The target was a Killer toxin Kp4 domain-containing protein, possibly shown here as one domain of a longer chain. The Kp4 name comes from an antifungal toxin encoded by a virus of the corn smut fungus.

Target sequence: MKFFTTISLFSLFMTSALAVASPAPSAVAVLETSPSSPLMKRETIDCKGSSLCHFLNGDHCRQAFEEGFADSVTYYSEVRRVVIQFDLFKTYCLAMFTCENPDDYAWGKTGAELKERFRNLKTVSNCEKCGTNWFWGSCRVTLNYCSGKGCGTA

The site combined a polar-to-greasy loop (S50, S51, L52), the neighbouring helix residue F55, a second loop running from D87 to K90, and a patch around Y145, C146, S147 and G150. The binder was a nanobody of 120 residues, numbered sequentially along the chain.

Starting nanobody: QVQLVETGGGLVQAGGSLRLSCAASGNGLSEYVFGWFRQAPGKQRELVAAINTDGRAKYADSVKGRFTISRDNTKGSVYLQMNSLKPEDTAVYYCAAFYWDDYGREKEYWGRGTQVTVSS

In silico complex, binder last:
């Protein structure tokens, strides 16, 4: 059970967005998420979710995707990551990557790209707790409240 | 297909108590999260209390210590015991049920509501 305090290093890597934003010239151009950018117009974001999303802690939802996906790993539809809040209600935040069209299952996305699409829920559309970003073909990332077998916990 | 019917609403004086009941019908009710929501005239619907699949509960700050949610999966019933009622508790109270399928898709089911009126 005991784990390294290196979990905070994940947070440092993520909070070190300085490194993500600073090191590459093309990353600067890509990381500029101005409303006029063509890359921004390819995303469709909504902040909808469960009526129970009010119970979620946004930090735990951020933890679900920031710690649930490794930057250099390639992921394929479908991937689920769940963080349990330490409260008496046993609240669950689900971070999910999925594609609706089976033809899109073969197209992998790196953890770095998936995390950026999750971050855009807040940074582009100011979603507080829950939302969905349709960012490529039929593929999306979603933050939502879940419970039971739908979380993979039952 | 969960159906929800609320009962137990009515008129009560401030400081009094009411118990709301929600009759839930359908299969697999033990897998549902249940909640009580309320909506006062001119206000948005707000969460009052919720009870998860393992019986743990959470409450809005405005009702904590005064209201208790409970469930009886055998009877298919969800209850809201409301004590020390205040005029600001006046609202239509709705029972809601929440289910997540194997694909993580949420289903929400709502009752028609029951009126609670707390007179000063």
């Amino acid at each position: 059970m005991k784990f390294f305090t290196t979990i905070s290093l994940f947070s440092l890597f993520m909070t070190s967005a300085l490194a993500v934003a600073s090191p590459a010239p093309s990353a600067v151009a890509v990381l500029e998420t101005s409303p006029s950018s063509p890359l921004m117009k390819r995303e469709t974001i909504d902040c909808k979710g469960s009526s129970l999303c009010h119970f979620l802690n946004g930090d735990h939802c951020r933890q679900a995707f920031e710690e649930g996906f490794a930057d250099s790993v390639t992921y394929y539809s479908e991937v689920r990551r769940v963080v349990i809040q330490f409260d008496l209600f046993k609240t669950y935040c689900l971070a999910m990557f999925t594609c609706e069209n089976p033809d899109d299952y073969a197209w992998g996305k790196t953890g770095a790209e998936l995390k950026e699409r999750f971050r855009n829920l807040k940074t582009v559309s100011n979603c507080e707790k829950c939302g969905t970003n349709w960012f490529w073909g039929s593929c999306r990332v979603t933050l939502n409240y879940c419970s039971g077998k739908g979380c993979g916990t039952a | 297909q969960v159906q929800l019917v609320e009962t137990g609403g009515g008129l009560v004086q401030a400081g009094g108590s009411l118990r709301l009941s929600c009759a839930a019908s359908g299969n697999g009710l033990s897998e549902y999260v249940f909640g009580w929501f309320r909506q006062a005239p001119g206000k948005q619907r707000e969460l009052v209390a919720a009870i998860n699949t393992d019986g743990r509960a959470k409450y809005a700050d405005s009702v904590k210590g005064r209201f208790t949610i409970s469930r009886d999966n055998t009877k298919g019933s969800v209850y809201l015991q409301m004590n020390s009622l205040k005029p600001e508790d006046t609202a239509v109270y709705y029972c809601a049920a929440f289910y997540w399928d194997d694909y993580g898709r949420e289903k929400e089911y709502w009752g028609r509501g029951t009126q609670v009126t707390v007179s000063s």

In the starting complex, binder W100 in CDR3 covered the Y145 patch, while E106 and E108 held S50 and S51. From CDR2, N52, D54 and K58 reached F89, K90 and D87. The structures and binding outcomes given here are all predictions from a computational model; none was measured. The starting nanobody was the first current lead.

**Design 1: positions 101 and 106**

The swaps were D to Q at position 101 and E to S at position 106, both in CDR3. The pair is expected to be a much weaker binder, so the current lead stayed. Before, D101 only grazed target G150, whereas E106 hydrogen-bonded to S50 and lay against it. The model could not place the new complex with confidence. Serine's shorter, uncharged side chain may have served S50 poorly, but the two swaps cannot be separated here.

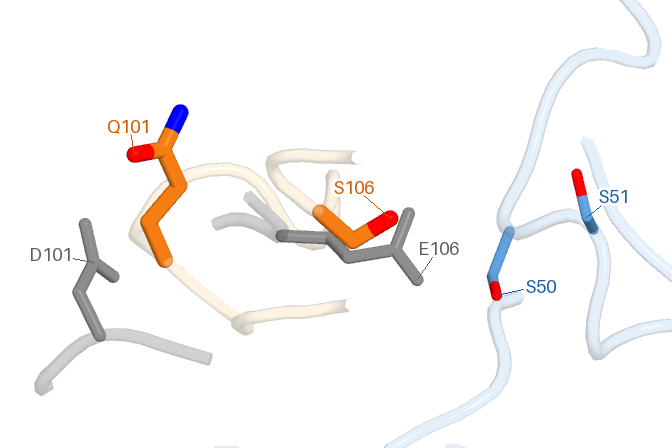
Close-up of D to Q at position 101 and E to S at position 106, with old side chains gray, new ones orange, and target residues S50 and S51 blue. Throughout, dashed lines are the polar contacts of just the one model drawn; the text counts only contacts that most of the models share.

**Design 2: positions 56 and 57**

Two neighbours in CDR2 changed: R to Y at position 56 and A to V at position 57. This design is expected to be a stronger binder and became the current lead. Residue 56 rested on target L88 both before and after, and residue 57 still only brushed F89. Tyrosine's aromatic ring may suit greasy L88 better than charged arginine did. Elsewhere, binder D102 gained a salt bridge with target K149. Credit remains shared.

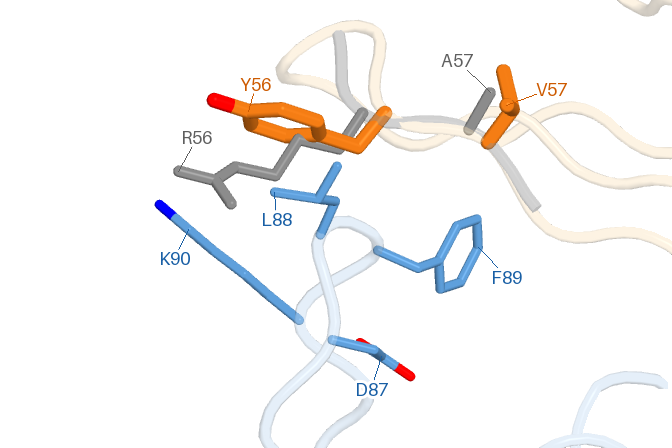
R to Y at position 56 and A to V at position 57, shown with target D87, L88, F89 and K90.

**Design 3: positions 52 and 98**

Here N became R at position 52 in CDR2, and F became L at position 98 in CDR3. A much weaker binder is expected, and the current lead was kept. N52 had used its side chain to hydrogen-bond the backbone of target F89, and F98 had covered S51 and L52. No reliable placement emerged for the replacements. Arginine's bulk and charge may have fitted poorly beside F89, though the loss of F98's ring could also matter.

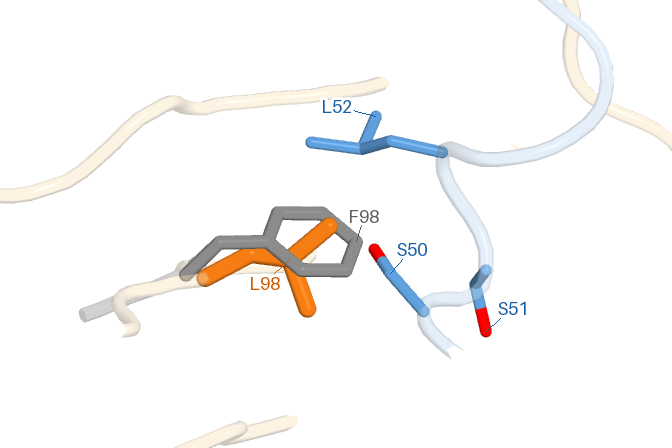
F to L at position 98, laid onto the earlier design's pose beside target S50, S51 and L52.

**Design 4: positions 104 and 105**

The swaps were G to S at position 104 and R to G at position 105, at the far end of CDR3. Predicted binding was much weaker, leaving the current lead in place. G104 had lightly touched target R80, K149 and G150, and R105 had no steady contact. The new pose was too uncertain to read. Glycine's small size may have mattered where the loop met the target, but the contacts alone do not explain so large a drop.

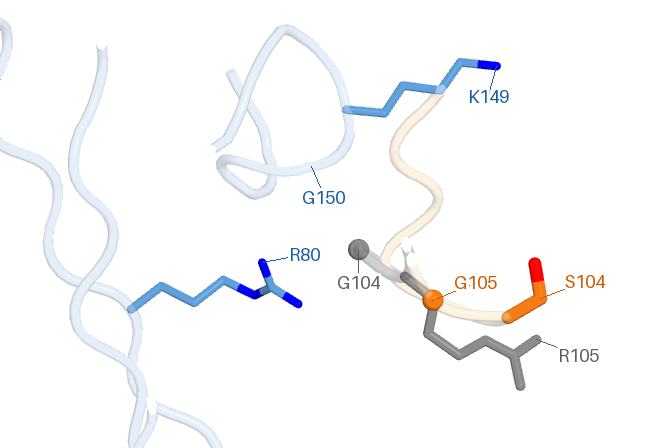
G to S at position 104 and R to G at position 105, laid onto the earlier pose near target R80, K149 and G150.

**Design 5: positions 56 and 58**

Y to F at position 56 was combined with K to A at position 58, both in CDR2. The result is expected to be a weaker binder than the current lead, which was retained. F56 kept its contact with L88 and added K90. A58 still lay against F55 and F89, but K58's salt bridge with target D87 and its hydrogen bond to the backbone of F55 were gone. Losing the positive charge opposite D87 is a plausible cause.

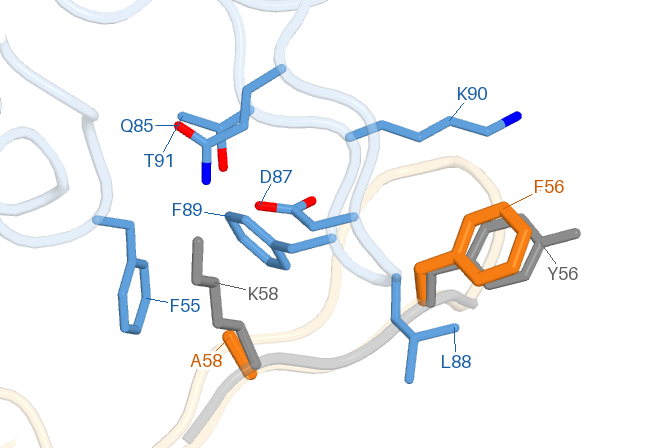
K to A at position 58 and Y to F at position 56, with target F55, Q85, D87, L88, F89, K90 and T91.

**Design 6: position 100**

One swap was made, W to R at position 100 in the middle of CDR3. It is expected to be a much weaker binder, and the current lead did not change. W100 had spread across target L52, Y145, C146, S147 and G150, more residues than any other binder side chain touched. With arginine the model settled on no dependable pose. The likely reason is the loss of a broad aromatic surface.

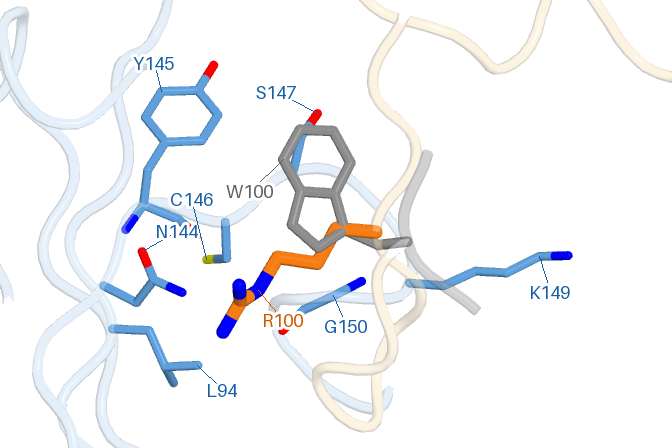
W to R at position 100, laid onto the earlier pose among target L94, N144, Y145, C146, S147, K149 and G150.

**Design 7: position 57**

V to L at position 57 in CDR2 was tried alone. Much weaker binding is predicted, so the current lead carried on. Oddly, contacts were added: the backbone of residue 57 hydrogen-bonded with the backbone of target L88 and F89, and Y56 reached F89 and K90. Against that, L47 left L52, and K58 lost its hydrogen bond to the backbone of F55. These changes do not account for the size of the drop.

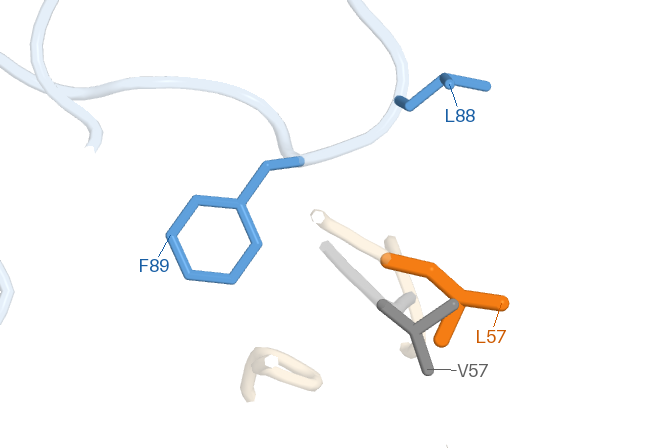
V to L at position 57, beside target L88 and F89.

**Design 8: positions 57 and 104**

This design paired V to T at position 57 with G to R at position 104. It is expected to be a much weaker binder; the current lead was unchanged. V57 had barely met F89, while G104 had sat lightly against R80, K149 and G150. Neither new residue could be placed confidently. An added positive charge near target R80 and K149 may have been repelled, although threonine's share is unknown.

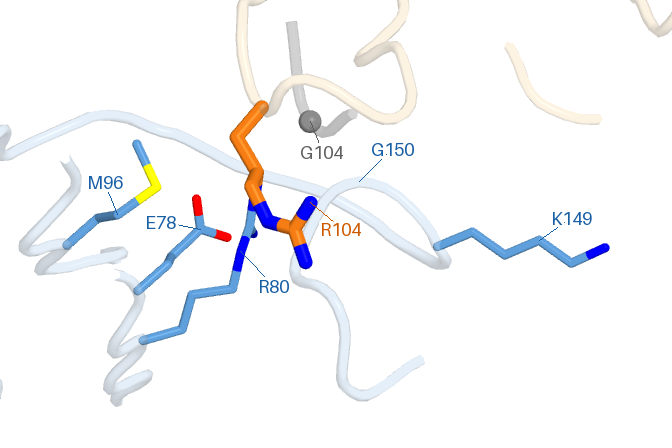
G to R at position 104, near target E78, R80, M96, K149 and G150.

**Design 9: positions 57 and 58**

V to W at position 57 came with K to V at position 58. Weaker binding is expected, and the current lead held. W57, despite its size, still only skimmed F89. V58 kept the greasy contacts with F55 and F89 but, being uncharged, lost the salt bridge with D87, along with the hydrogen bond to the backbone of F55. That lost charge pairing probably contributed.

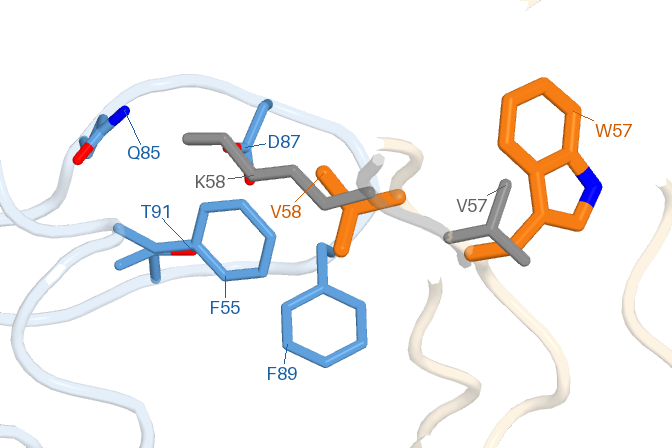
K to V at position 58 and V to W at position 57, with target F55, Q85, D87, F89 and T91.

**Design 10: position 33**

The only swap was V to I at position 33 in CDR1. It is expected to be a stronger binder and became the current lead. V33 had just grazed target L52, F89 and S147; I33 pressed firmly on L52 and F89. The slightly larger greasy side chain probably filled this hydrophobic spot better. K58 lost its hydrogen bond to the backbone of F55, without an overall penalty.

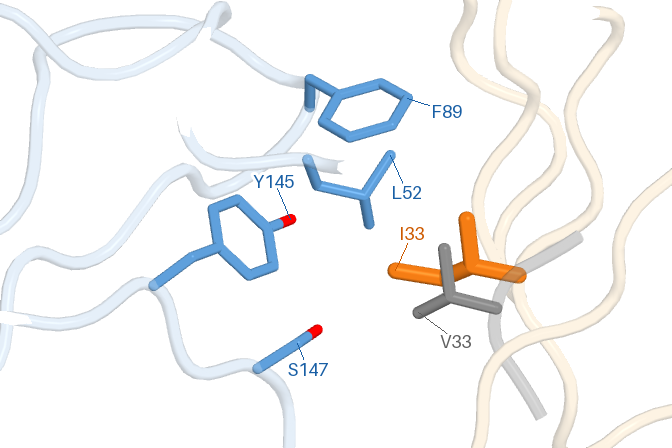
V to I at position 33, facing target L52, F89, Y145 and S147.

**Design 11: positions 56 and 102**

Y to F at position 56 was joined by D to S at position 102 in CDR3. Binding is predicted to be about equal, so the current lead stayed. F56 rested on L88 just as Y56 had. S102, having no charge, gave up the salt bridge with K149 and only grazed it, while K58 gained a hydrogen bond to T91. That gain may have offset the loss.

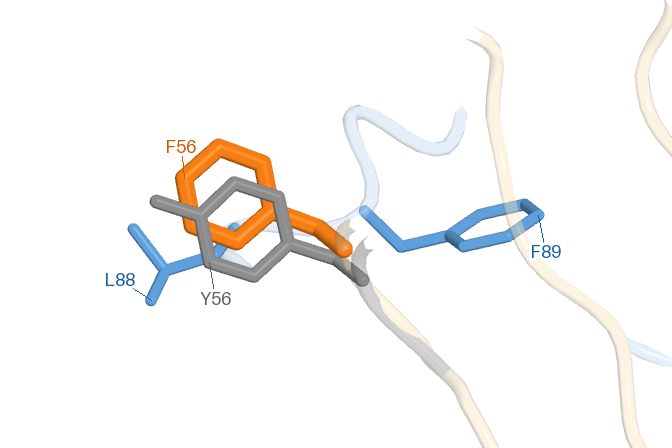
Y to F at position 56, near target L88 and F89.

**Design 12: positions 54 and 106**

The swaps were D to N at position 54 in CDR2 and E to D at position 106 in CDR3. Together they are expected to give a much weaker binder, and the current lead remained. N54 lost the salt bridge with target K90 and had no steady contact. D106 hydrogen-bonded to N144 instead of S50, and the backbone of D102 gained a hydrogen bond to R80. Removing the charge opposite K90 may have hurt, but so may the shorter acid at 106.

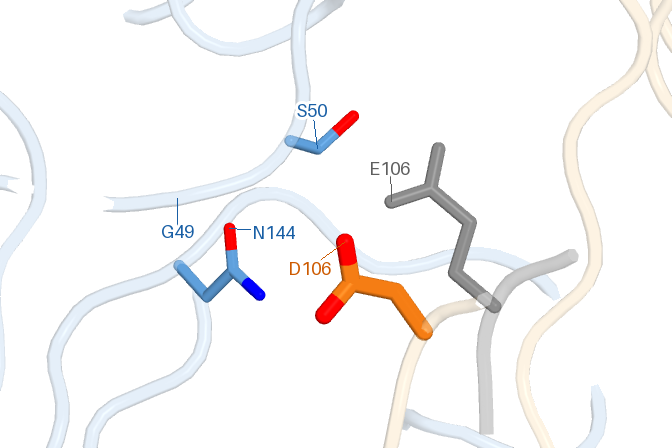
E to D at position 106, with target G49, S50 and N144.

**Design 13: positions 33 and 58**

I to V at position 33 was combined with K to A at position 58. This is expected to be a much weaker binder, so the current lead was kept. V33 still covered L52 and F89. A58 retained F55 and F89 but not the salt bridge with D87, and Y56 moved from L88 to K90. The missing lysine charge is the clearest loss, though the swap at 33 may have added to it.

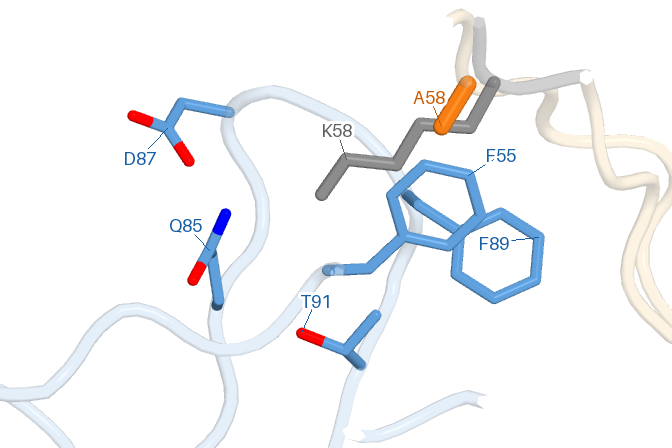
K to A at position 58, among target F55, Q85, D87, F89 and T91.

**Design 14: positions 57 and 59**

V to A at position 57, restoring the starting residue, was paired with Y to F at position 59, also in CDR2. The design is expected to be a stronger binder and became the current lead. A57 still brushed F89 and F59 still brushed F55, so the direct contacts explain little. K58 gained a hydrogen bond to target T91, which may have helped. The two swaps were not tested apart.

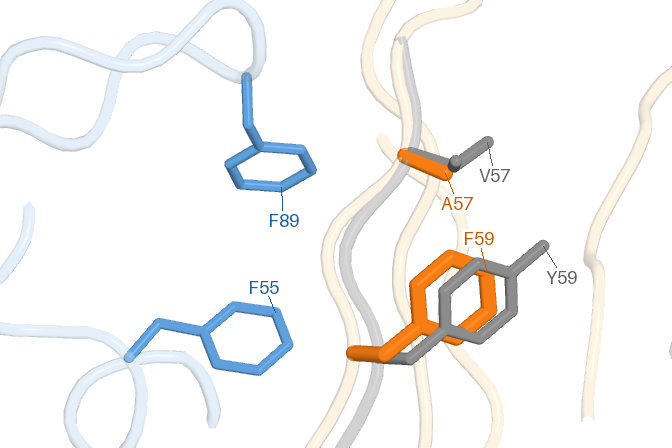
V to A at position 57 and Y to F at position 59, beside target F55 and F89.

**Design 15: position 106**

E to S at position 106 was now made alone. Much weaker binding is predicted, and the current lead stood. S106 still lay against S50 but lost the hydrogen bond to it. D102 lost its salt bridge with K149, and W110 no longer covered S51. Two gains, a hydrogen bond from the backbone of D102 to R80 and one from E108 to S50, did not compensate. Serine was probably too short to replace glutamate.

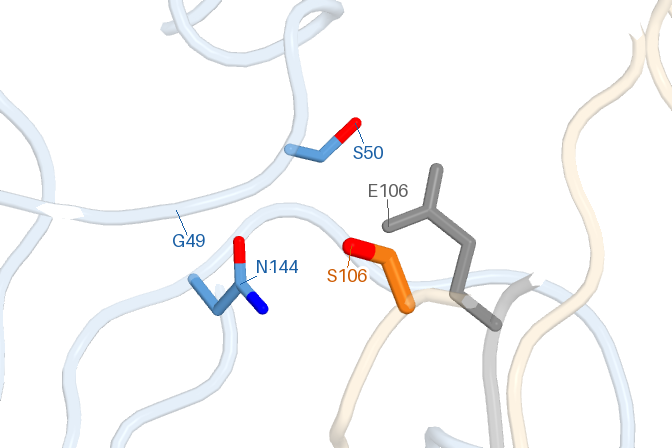
E to S at position 106, with target G49, S50 and N144.

**Design 16: positions 50 and 52**

A to F at position 50 and N to R at position 52 were made together in CDR2. The pair is expected to be a much weaker binder, and the current lead was not replaced. A50 had nestled against F55 and F89, and N52's side chain had hydrogen-bonded the backbone of L88 and F89. No trustworthy pose was found. Two much larger side chains may have crowded this close-fitting area.

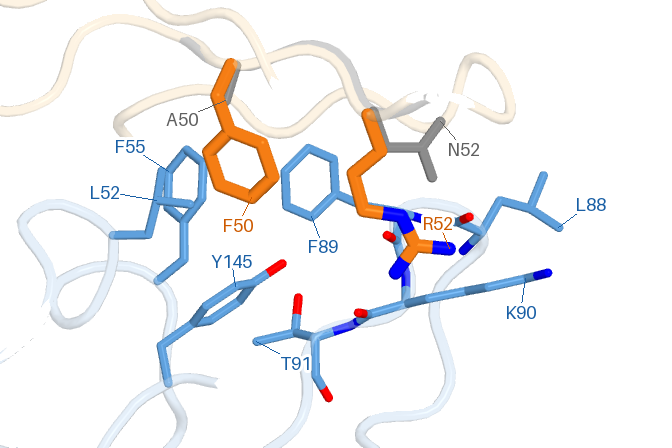
N to R at position 52 and A to F at position 50, laid onto the earlier pose with target L52, F55, L88, F89, K90, T91 and Y145.

**The best design overall**

Design 14 ended as the best. It differed from the starting nanobody by V to I at position 33, R to Y at position 56 and Y to F at position 59, and is expected to be a much stronger binder than the start.

Best sequence: QVQLVETGGGLVQAGGSLRLSCAASGNGLSEYIFGWFRQAPGKQRELVAAINTDGYAKFADSVKGRFTISRDNTKGSVYLQMNSLKPEDTAVYYCAAFYWDDYGREKEYWGRGTQVTVSS

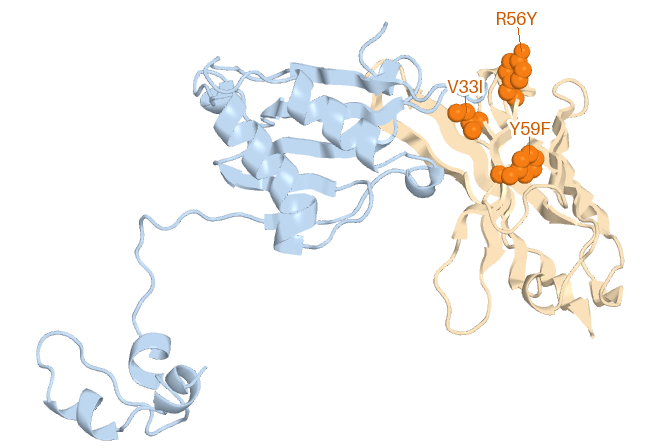
The whole complex, with the target pale blue, the binder pale orange, and side chains that differ from the start shown as orange spheres.

**What this target wants from a binder**

The predictions favored a broad aromatic side chain at position 100, against Y145, C146, S147 and G150; arginine there, tested alone, was much weaker. They also favored glutamate at 106 to hold S50. Serine alone failed to replace it, and aspartate did no better in a paired test.

In CDR2, a lysine at 58 suited D87 while also covering F55 and F89. Every design with alanine or valine there was predicted weaker, though always alongside another swap. An acid at 54 matched K90, with the same caution. Small alanine at 50 and asparagine at 52 fitted the F55, L88 and F89 region; arginine at 52 did poorly twice, each time with a partner.

Isoleucine at 33 was favored over valine against L52 and F89. At 56, an aromatic residue over L88 looked suitable, with tyrosine and phenylalanine not clearly separated. Position 57 was best kept small: leucine alone was much weaker, for reasons the contacts do not show. The salt bridge from D102 to K149 seemed helpful but not clearly essential.

What to avoid, on these predictions, is removing charges that face D87 or K90, shortening E106, or placing bulk or positive charge at 104 near R80 and K149, where glycine was never improved upon.